Minibinder edits against a YybH family protein

The target is a YybH family protein from an unclassified Chamaesiphon.

Target sequence: MMKTLRRSIFAMLLIAILSLWSMQPAQAVPNDIELLKQGVAAWEKGWSSGDTPFSMDRVDNLYVKTDDFLEFDTLSPAGTVTQSYQSFQHLWEPTMQAATHSKTAIDDNLKINTDGKMGLTTFTFQTEFTDRQTGKKYAEHAHASMVWEKQDDRWVILHEHVSSPVRMS

Starting binder: RIRFSPARKFIMKVFAKEFVKRLFPGDSRLASERESEIDRLYLRAIDSDDDDDDADDDFIRYVMRVFYSYRRALANR

A model of the two together, with the target as the first chain:
């Protein structure tokens, strides 16, 4: 065997060994809480567009794309329910693009539960943004619950529920 | 009386415009007219803050009719 081929075979064997270790049975491991915290942080950052135009690319990898996707949102009238990522994207991409300087900030009340296969995250958050059409600045405080699924050692959102109180007079 | 925040009215405006586009996919002129009316009603509602219930009501009522029309169109497919 040529020296270059032996090095390539060794590298492939090392990759295979590392891959087999990553295929251990699903269990709650110490880093799953940290991975879910990182997922929530990515959600916070992704829904905060700042000065750059929003694109769903900022958040696409956080969500499942299968028929299991379900999102509930009471920030819109009639309590919006989207049963596909495509429907969710179709409504929220243009909404975020109609705004500028969007900032989403999670309150210091994040709770995480997981069995290493499914995760539940709950928190409240503040969002603020500027209406691009009028220059008016808005803020809203909302409540979030996410159900996550672990897929290929990554946590993705299966279900998302966002709600906020309404004012009665 | 339920009051929607300015942030919610903003989201309602954009959602209604997206639904209007889907309601009239082959009639861009009619869709544009409906979107312009949504914008007009929205601007009037936000310019009046909490002091003009009629402007707020006109906006909310129009948007809710759009949402209802879209839901019925989906059910009739």
């Amino acid at each position: 065997m040529m020296k270059t081929l032996r090095r390539s075979i060794f590298a492939m064997l090392l990759i295979a060994i590392l891959s087999l270790w990553s295929m251990q049975p699903a269990q709650a491991v110490p880093n799953d809480i940290e991975l879910l915290k990182q997922g929530v942080a990515a959600w916070e950052k992704g829904w905060s567009s700042g000065d750059t135009p929003f694109s769903m690319d900022r958040v696409d990898n956080l969500y499942v794309k299968t028929d299991d996707f379900l999102e509930f949102d009471t920030l819109s009238p009639a309590g919006t329910v989207t049963q596909s990522y495509q429907s969710f994207q179709h409504l929220w991409e243009p909404t975020m693009q109609a705004a500028t300087h969007s900032k989403t900030a999670i309150d210091d009340n994040l709770k995480i539960n997981t069995d290493g296969k499914m995760g539940l995250t709950t928190f409240t958050f503040q969002t603020e943004f500027t209406d691009r059409q009028t220059g008016k600045k808005y803020a809203e405080h909302a409540h979030a619950s996410m159900v996550w699924e672990k897929q290929d050692d990554r946590w993705v959102i299966l279900h998302e529920h966002v709600s906020s109180p309404v004012r009665m007079s | 009386r339920i009051r929607f925040s300015p942030a919610r009215k903003f989201i309602m405006k954009v959602f209604a415009k997206e639904f209007v586009k889907r309601l009239f996919p082959g009639d861009s002129r009619l869709a544009s007219e409906r979107e312009s009316e949504i914008d007009r009603l929205y601007l009037r509602a936000i310019d009046s803050d909490d002091d003009d219930d009629d402007a707020d009501d006109d906006f909310i009522r129009y948007v809710m009719r759009v949402f209802y029309s879209y839901r019925r169109a989906l059910a009739n497919r």

All structures here, and all gains, losses and ties, are computed rather than measured.

Mutant 1. Arg3Ser+Leu43Gly+Met64Ile. Binder Arg3 pairs backbones with target Arg167 and hydrogen-bonds to target Ser169, Leu43 grazes target Gln133 and Thr134, and Met64 rests on target Pro77. Computed binding goes down sharply. Ser3 keeps only the backbone pairing, Gly43 has no stable contact, and Ile64 still meets Pro77. Glycine may destabilize the binder's second helix, though no edit is isolated.

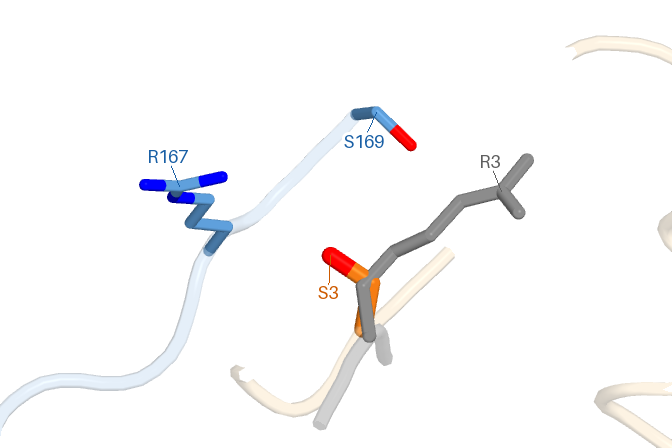
Arg3Ser beside target Arg167 and Ser169, with the old side chain gray, the new one orange and target residues blue. In every panel, a dashed line is a polar contact in that particular model; the discussion ignores those that don't recur across predictions.

Mutant 2. Arg1Thr+Phe10Tyr+Val14Tyr. Binder Arg1 pairs backbones with target Ser169. On the first helix, Phe10 lies against target Ala98, Ala99, Phe129, Asp131 and Tyr138, and Val14 against target Pro94 and Thr95. Predicted affinity falls steeply. The binder cannot be placed reliably, so its new contacts are unknown. The tyrosines may crowd a closely fitting helix face.

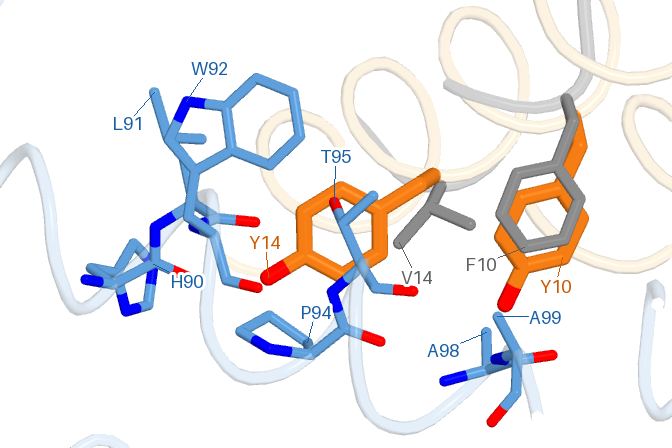
Phe10Tyr+Val14Tyr, overlaid on the earlier pose, near target Pro94, Thr95, Ala98 and Ala99.

Mutant 3. Ala7Val+Phe15Met+Asp50Gly. Binder Ala7 touches target Phe129, Phe15 sits against target Thr80, Leu91 and Trp92, and Asp50 is in a loop with no lasting contact. The set is predicted to be very harmful. Met15 reaches only target Pro77 and Leu91, while Val7 adds target Tyr138 and Glu140, a residue pair whose Tyr138 no longer meets binder Phe10. A flexible methionine probably replaces the ring poorly, and valine may displace its neighbors.

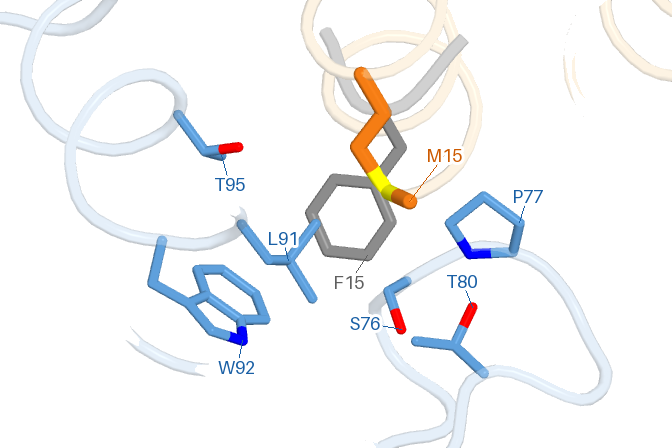
Phe15Met with target Pro77, Thr80, Leu91 and Trp92.

Mutant 4. Ile2Val+Leu43Ile+Met64Glu. Binder Ile2, on the opening strand, contacts target Val166 and Met168. Leu43 skims target Gln133 and Thr134, and Met64 touches target Pro77. The edits are predicted to be harmless, but the starting design remains the running best. Val2 and Ile43 preserve the old contacts, while Glu64 leaves Pro77, suggesting that this third-helix contact is dispensable.

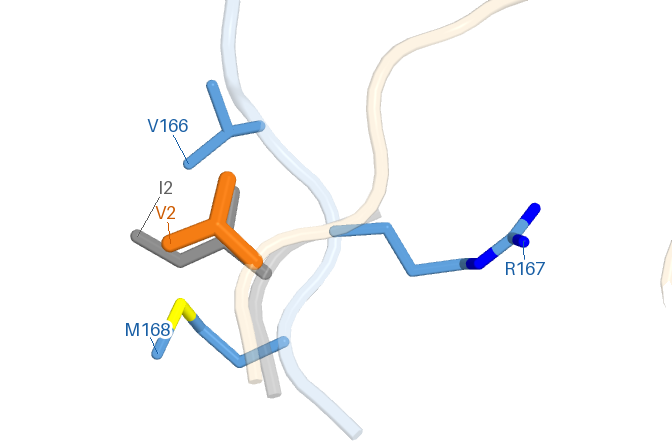
Ile2Val beside target Val166 and Met168.

Mutant 5. Pro6Gly+Val14Asn+Ile46Val. Binder Pro6, at the start of the first helix, leans on target Tyr138, Val14 on target Pro94 and Thr95, and Ile46 on target Thr134 and Lys136. Computed binding goes up, making this the running best. Gly6 only brushes Tyr138, which binder Ala7 now contacts. Asn14 keeps Thr95, and Val46 keeps Lys136 and adds a backbone hydrogen bond to it. Smaller residues at 6 and 46 may let the helices settle closer. The gain comes despite binder Lys13 losing its salt bridge to target Asp131.

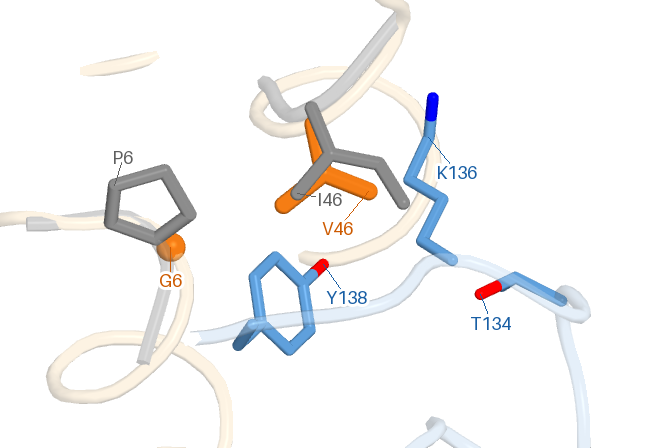
Ile46Val+Pro6Gly near target Thr134, Lys136 and Tyr138.

Mutant 6. Phe15Ser+Phe19Ile+Val46Tyr. Binder Phe15 covers target Ser76, Thr80, Leu91 and Trp92, Phe19 also meets Leu91, and Val46 holds target Lys136. A large fall in predicted affinity follows. Ser15 makes only glancing contact, Ile19 loses the target, and Tyr46 touches Lys136 without the backbone hydrogen bond. Removing both rings probably uncovers the hydrophobic patch around Leu91.

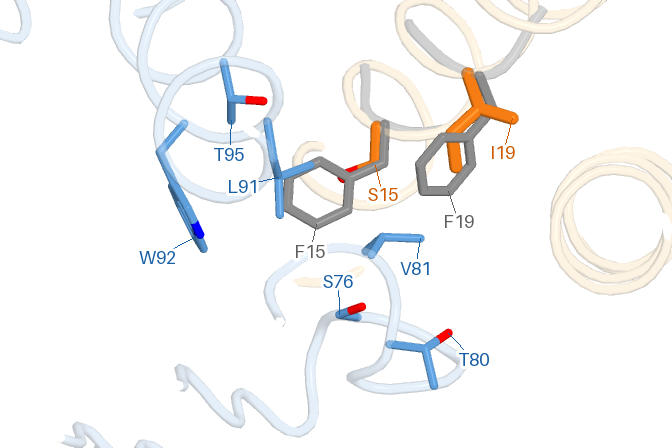
Phe15Ser+Phe19Ile near target Thr80, Leu91 and Trp92.

Mutant 7. Arg8His+Asp39Ala+Leu43His. Binder Arg8 hydrogen-bonds to target Thr74 and Ser164 and lies along target Leu75. Asp39 and Leu43, on the second helix, graze target Gln133. Computed binding holds level, and mutant 5 stays the running best. His8 keeps Leu75 and a bond to Ser164 and adds target Val166, which may offset the lost bonds to the target's backbone. Ala39 makes no lasting contact, and His43 remains peripheral.

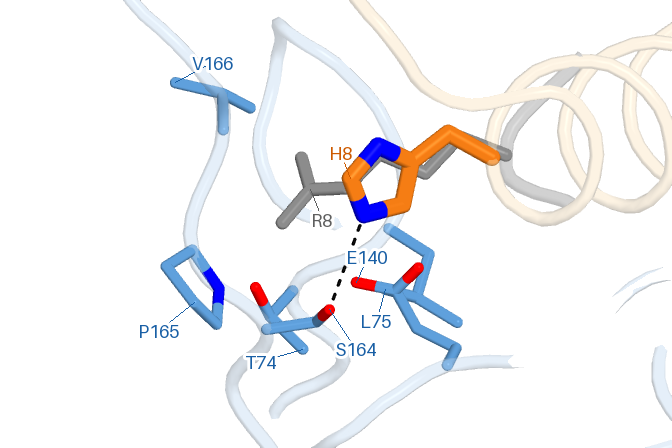
Arg8His among target Thr74, Leu75, Ser164 and Val166.

Mutant 8. Ile2Val+Gly6Asp+Tyr42His. Binder Ile2 contacts target Val166 and Met168, Gly6 brushes target Tyr138, and Tyr42 hydrogen-bonds to target Asp131 and Tyr138. The combination is predicted to be harmful. Val2 keeps its contacts, but the shorter His42 loses both bonds, and Asp6 takes over Tyr138 from binder Ala7. Since Ile2Val was tolerated in mutant 4, the other two edits are likelier causes.

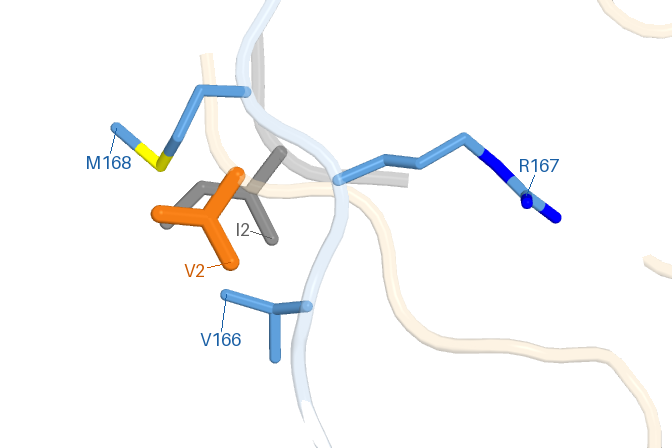
Ile2Val with target Val166, Arg167 and Met168.

Mutant 9. Arg3His+Glu18Ala+Phe19Met. In the running best, binder Arg3 only pairs backbones with target Arg167, while Glu18 touches target Pro94 and Phe19 target Leu91. Predicted affinity rises, and this mutant becomes the running best. His3 keeps the pairing, lies against Arg167 and hydrogen-bonds to target Ser169. Ala18 nestles against target His90 and Leu91, with a backbone hydrogen bond to His90, and Met19 retains Leu91. A better strand fit and a closer helix approach could both contribute.

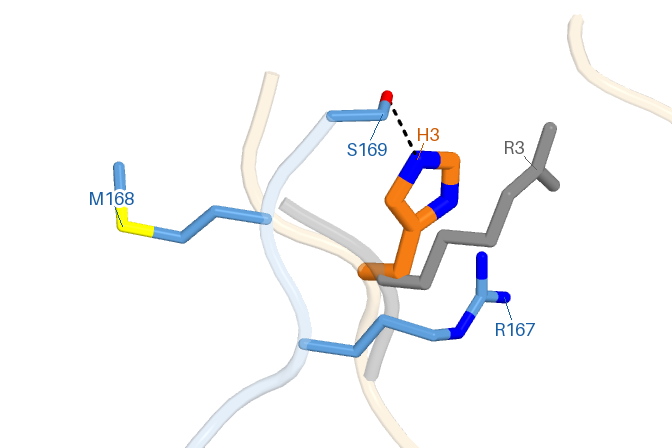
Arg3His beside target Arg167 and Ser169.

Mutant 10. Ser5Ala+Phe15Gln+Ala18Leu. Binder Ser5, in the loop after the strand, hydrogen-bonds to target Glu140. Phe15 fills the patch around target Leu91 and Trp92, and Ala18 sits against target His90 and Leu91. Computed binding goes down. Ala5 cannot make the Glu140 bond, and Leu18 trades His90 for target Pro94. Gln15 hydrogen-bonds to target Ser76 and Thr95 but leaves Trp92, so polar bonds seem not to repay the lost packing.

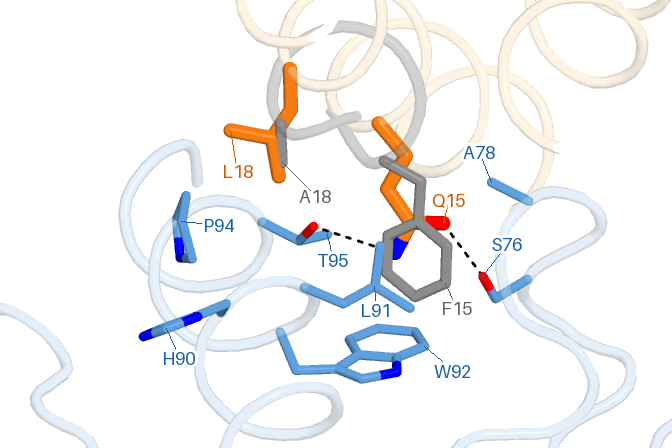
Phe15Gln+Ala18Leu near target Ser76, His90, Leu91, Trp92 and Thr95.

Mutant 11. Leu43Ile+Ile60Val+Arg71Met. Binder Leu43 touches target Gln133, while Ile60 and Arg71, on the third helix, have no consistent contact. Predicted affinity is about unchanged, so the edits are not kept. Ile43 makes light contact, Val60 none, and Met71 reaches target Ala78, Thr80 and Val81. Binder Phe15 loses Thr80, so the new packing may merely replace the old.

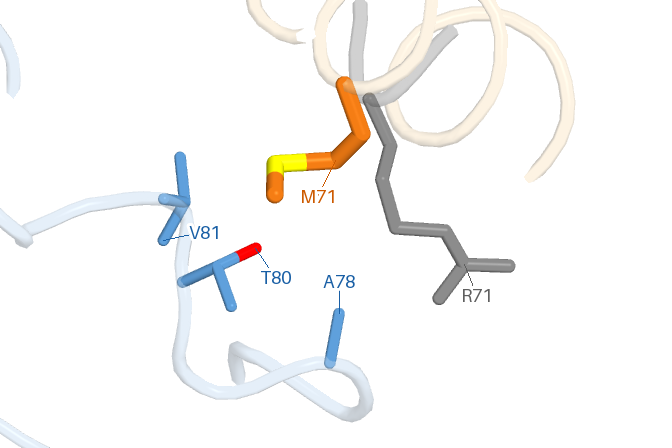
Arg71Met beside target Ala78, Thr80 and Val81.

Mutant 12. His3Lys+Phe4Tyr+Arg22Thr. Binder His3 lies along target Arg167 and bonds to target Ser169, Phe4 touches target Pro77, and Arg22 both contacts and hydrogen-bonds to target His90. These edits are predicted to be harmless, leaving mutant 9 in place. Lys3 keeps the backbone pairing and rests on both strand residues, Tyr4 leaves Pro77, and Thr22 still bonds to His90. The preserved pairing and bond apparently suffice.

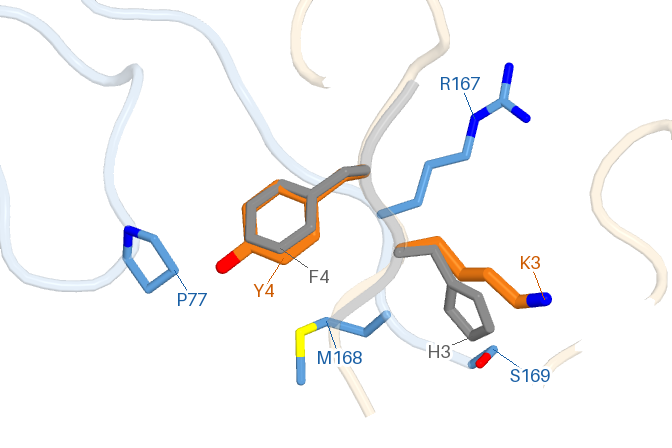
His3Lys+Phe4Tyr near target Pro77, Arg167 and Ser169.

Mutant 13. Arg1Lys+His3Lys+Arg8Gln. Binder Arg1 and His3 pair backbones with target Ser169 and Arg167, and Arg8 hydrogen-bonds to target Thr74 and Ser164. Computed binding scarcely moves, and the running best stands. Both lysines keep the pairing, while Gln8 bonds to Ser164 and the backbone of target Pro165. Together with mutant 7, this suggests that position 8 needs hydrogen bonding more than charge.

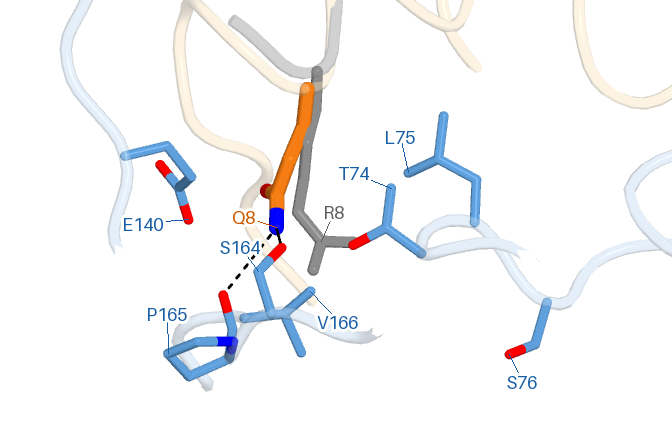
Arg8Gln near target Thr74, Ser164 and Pro165.

Mutant 14. Phe10Leu+Asn14Tyr+Phe67Leu. Binder Phe10 spans target Ala98, Ala99, Phe129, Asp131 and Tyr138, Asn14 touches target Thr95, and Phe67 rests on target Pro77. The mutant is predicted to be strongly harmful. Leu10 loses both alanines, Tyr14 extends to Ala98, and Leu67 shifts to target Ala78. As in mutant 2, replacing Phe10 alongside a tyrosine at 14 may spoil the helix's fit, but their effects cannot be separated.

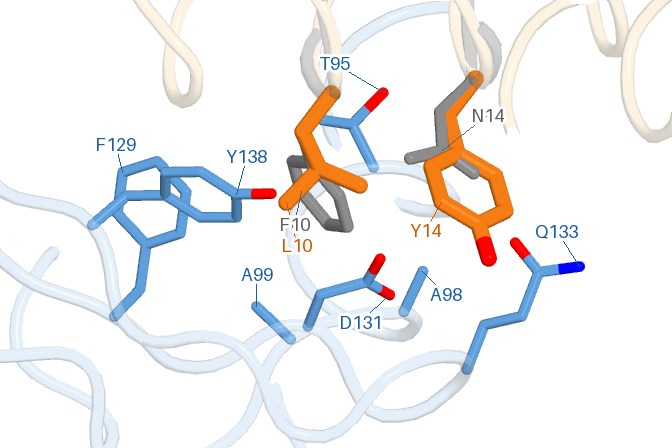
Phe10Leu+Asn14Tyr near target Thr95, Ala98, Phe129 and Tyr138.

Mutant 15. Phe10Thr+Asp51Glu+Phe67Trp. Binder Phe10 occupies the pocket by target Phe129, loop residue Asp51 has no stable contact, and Phe67 meets target Pro77. Predicted affinity falls. Thr10 retains only target Phe129 and Asp131, and Trp67 leaves Pro77. Glu51 gains a salt bridge to target Arg167, which probably cannot make up for an underfilled pocket.

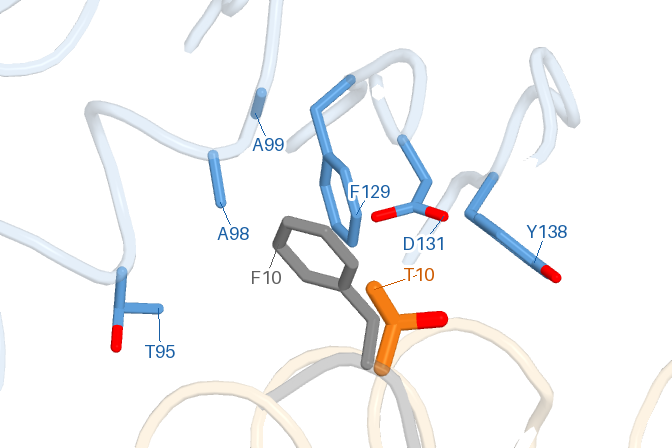
Phe10Thr among target Ala98, Ala99, Phe129, Asp131 and Tyr138.

Mutant 16. Ile2Arg+Phe4Leu+Phe15Leu. Binder Ile2 contacts target Val166 and Met168, Phe4 target Pro77, and Phe15 target Ser76, Thr80, Leu91, Trp92 and Thr95. Computed binding goes down. Arg2 loses both hydrophobic partners, Leu4 keeps Pro77, and Leu15 reaches only Leu91 and Trp92. Reduced nonpolar packing at positions 2 and 15 is the likely cause.

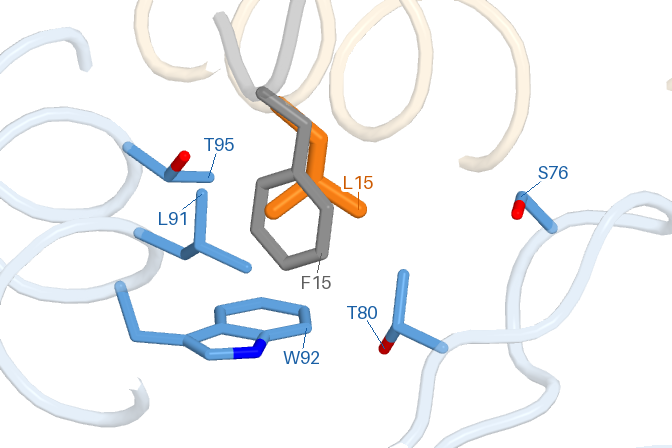
Phe15Leu among target Ser76, Thr80, Leu91, Trp92 and Thr95.

The best design overall is mutant 9, which carries Arg3His+Pro6Gly+Val14Asn+Glu18Ala+Phe19Met+Ile46Val. It has a confidently modelled interface and higher predicted affinity than the start.

Final binder: RIHFSGARKFIMKNFAKAMVKRLFPGDSRLASERESEIDRLYLRAVDSDDDDDDADDDFIRYVMRVFYSYRRALANR

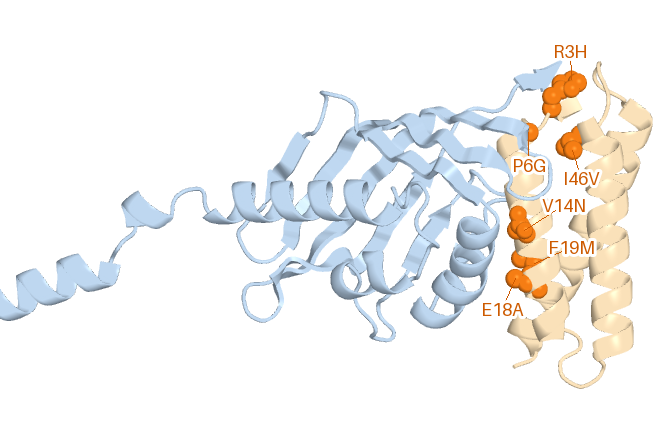
The final complex, with the target pale blue, the binder pale orange and side chains that differ from the start as orange spheres.

The predictions favor a binder whose opening strand pairs with target Arg167 and Ser169, with isoleucine or valine at 2 against target Val166 and Met168 and histidine or lysine at 3. Its first helix carries two apparent anchors: Phe10 by target Phe129 and Tyr138, and Phe15 on target Leu91 and Trp92. Every mutant replacing either fares worse, although always with other edits present.

Around these anchors, the models favor compact residues at binder positions 6, 7, 14, 18 and 46, and a nonpolar residue at 19 that reaches target Leu91. They also favor hydrogen bonds from binder Ser5 to target Glu140, from position 8 to target Ser164, and from Tyr42 to target Asp131 and Tyr138. The changes to avoid, on this computed evidence, are tyrosine at 14, arginine at 2, glycine at 43, and any trade of aromatic packing for extra polar contacts.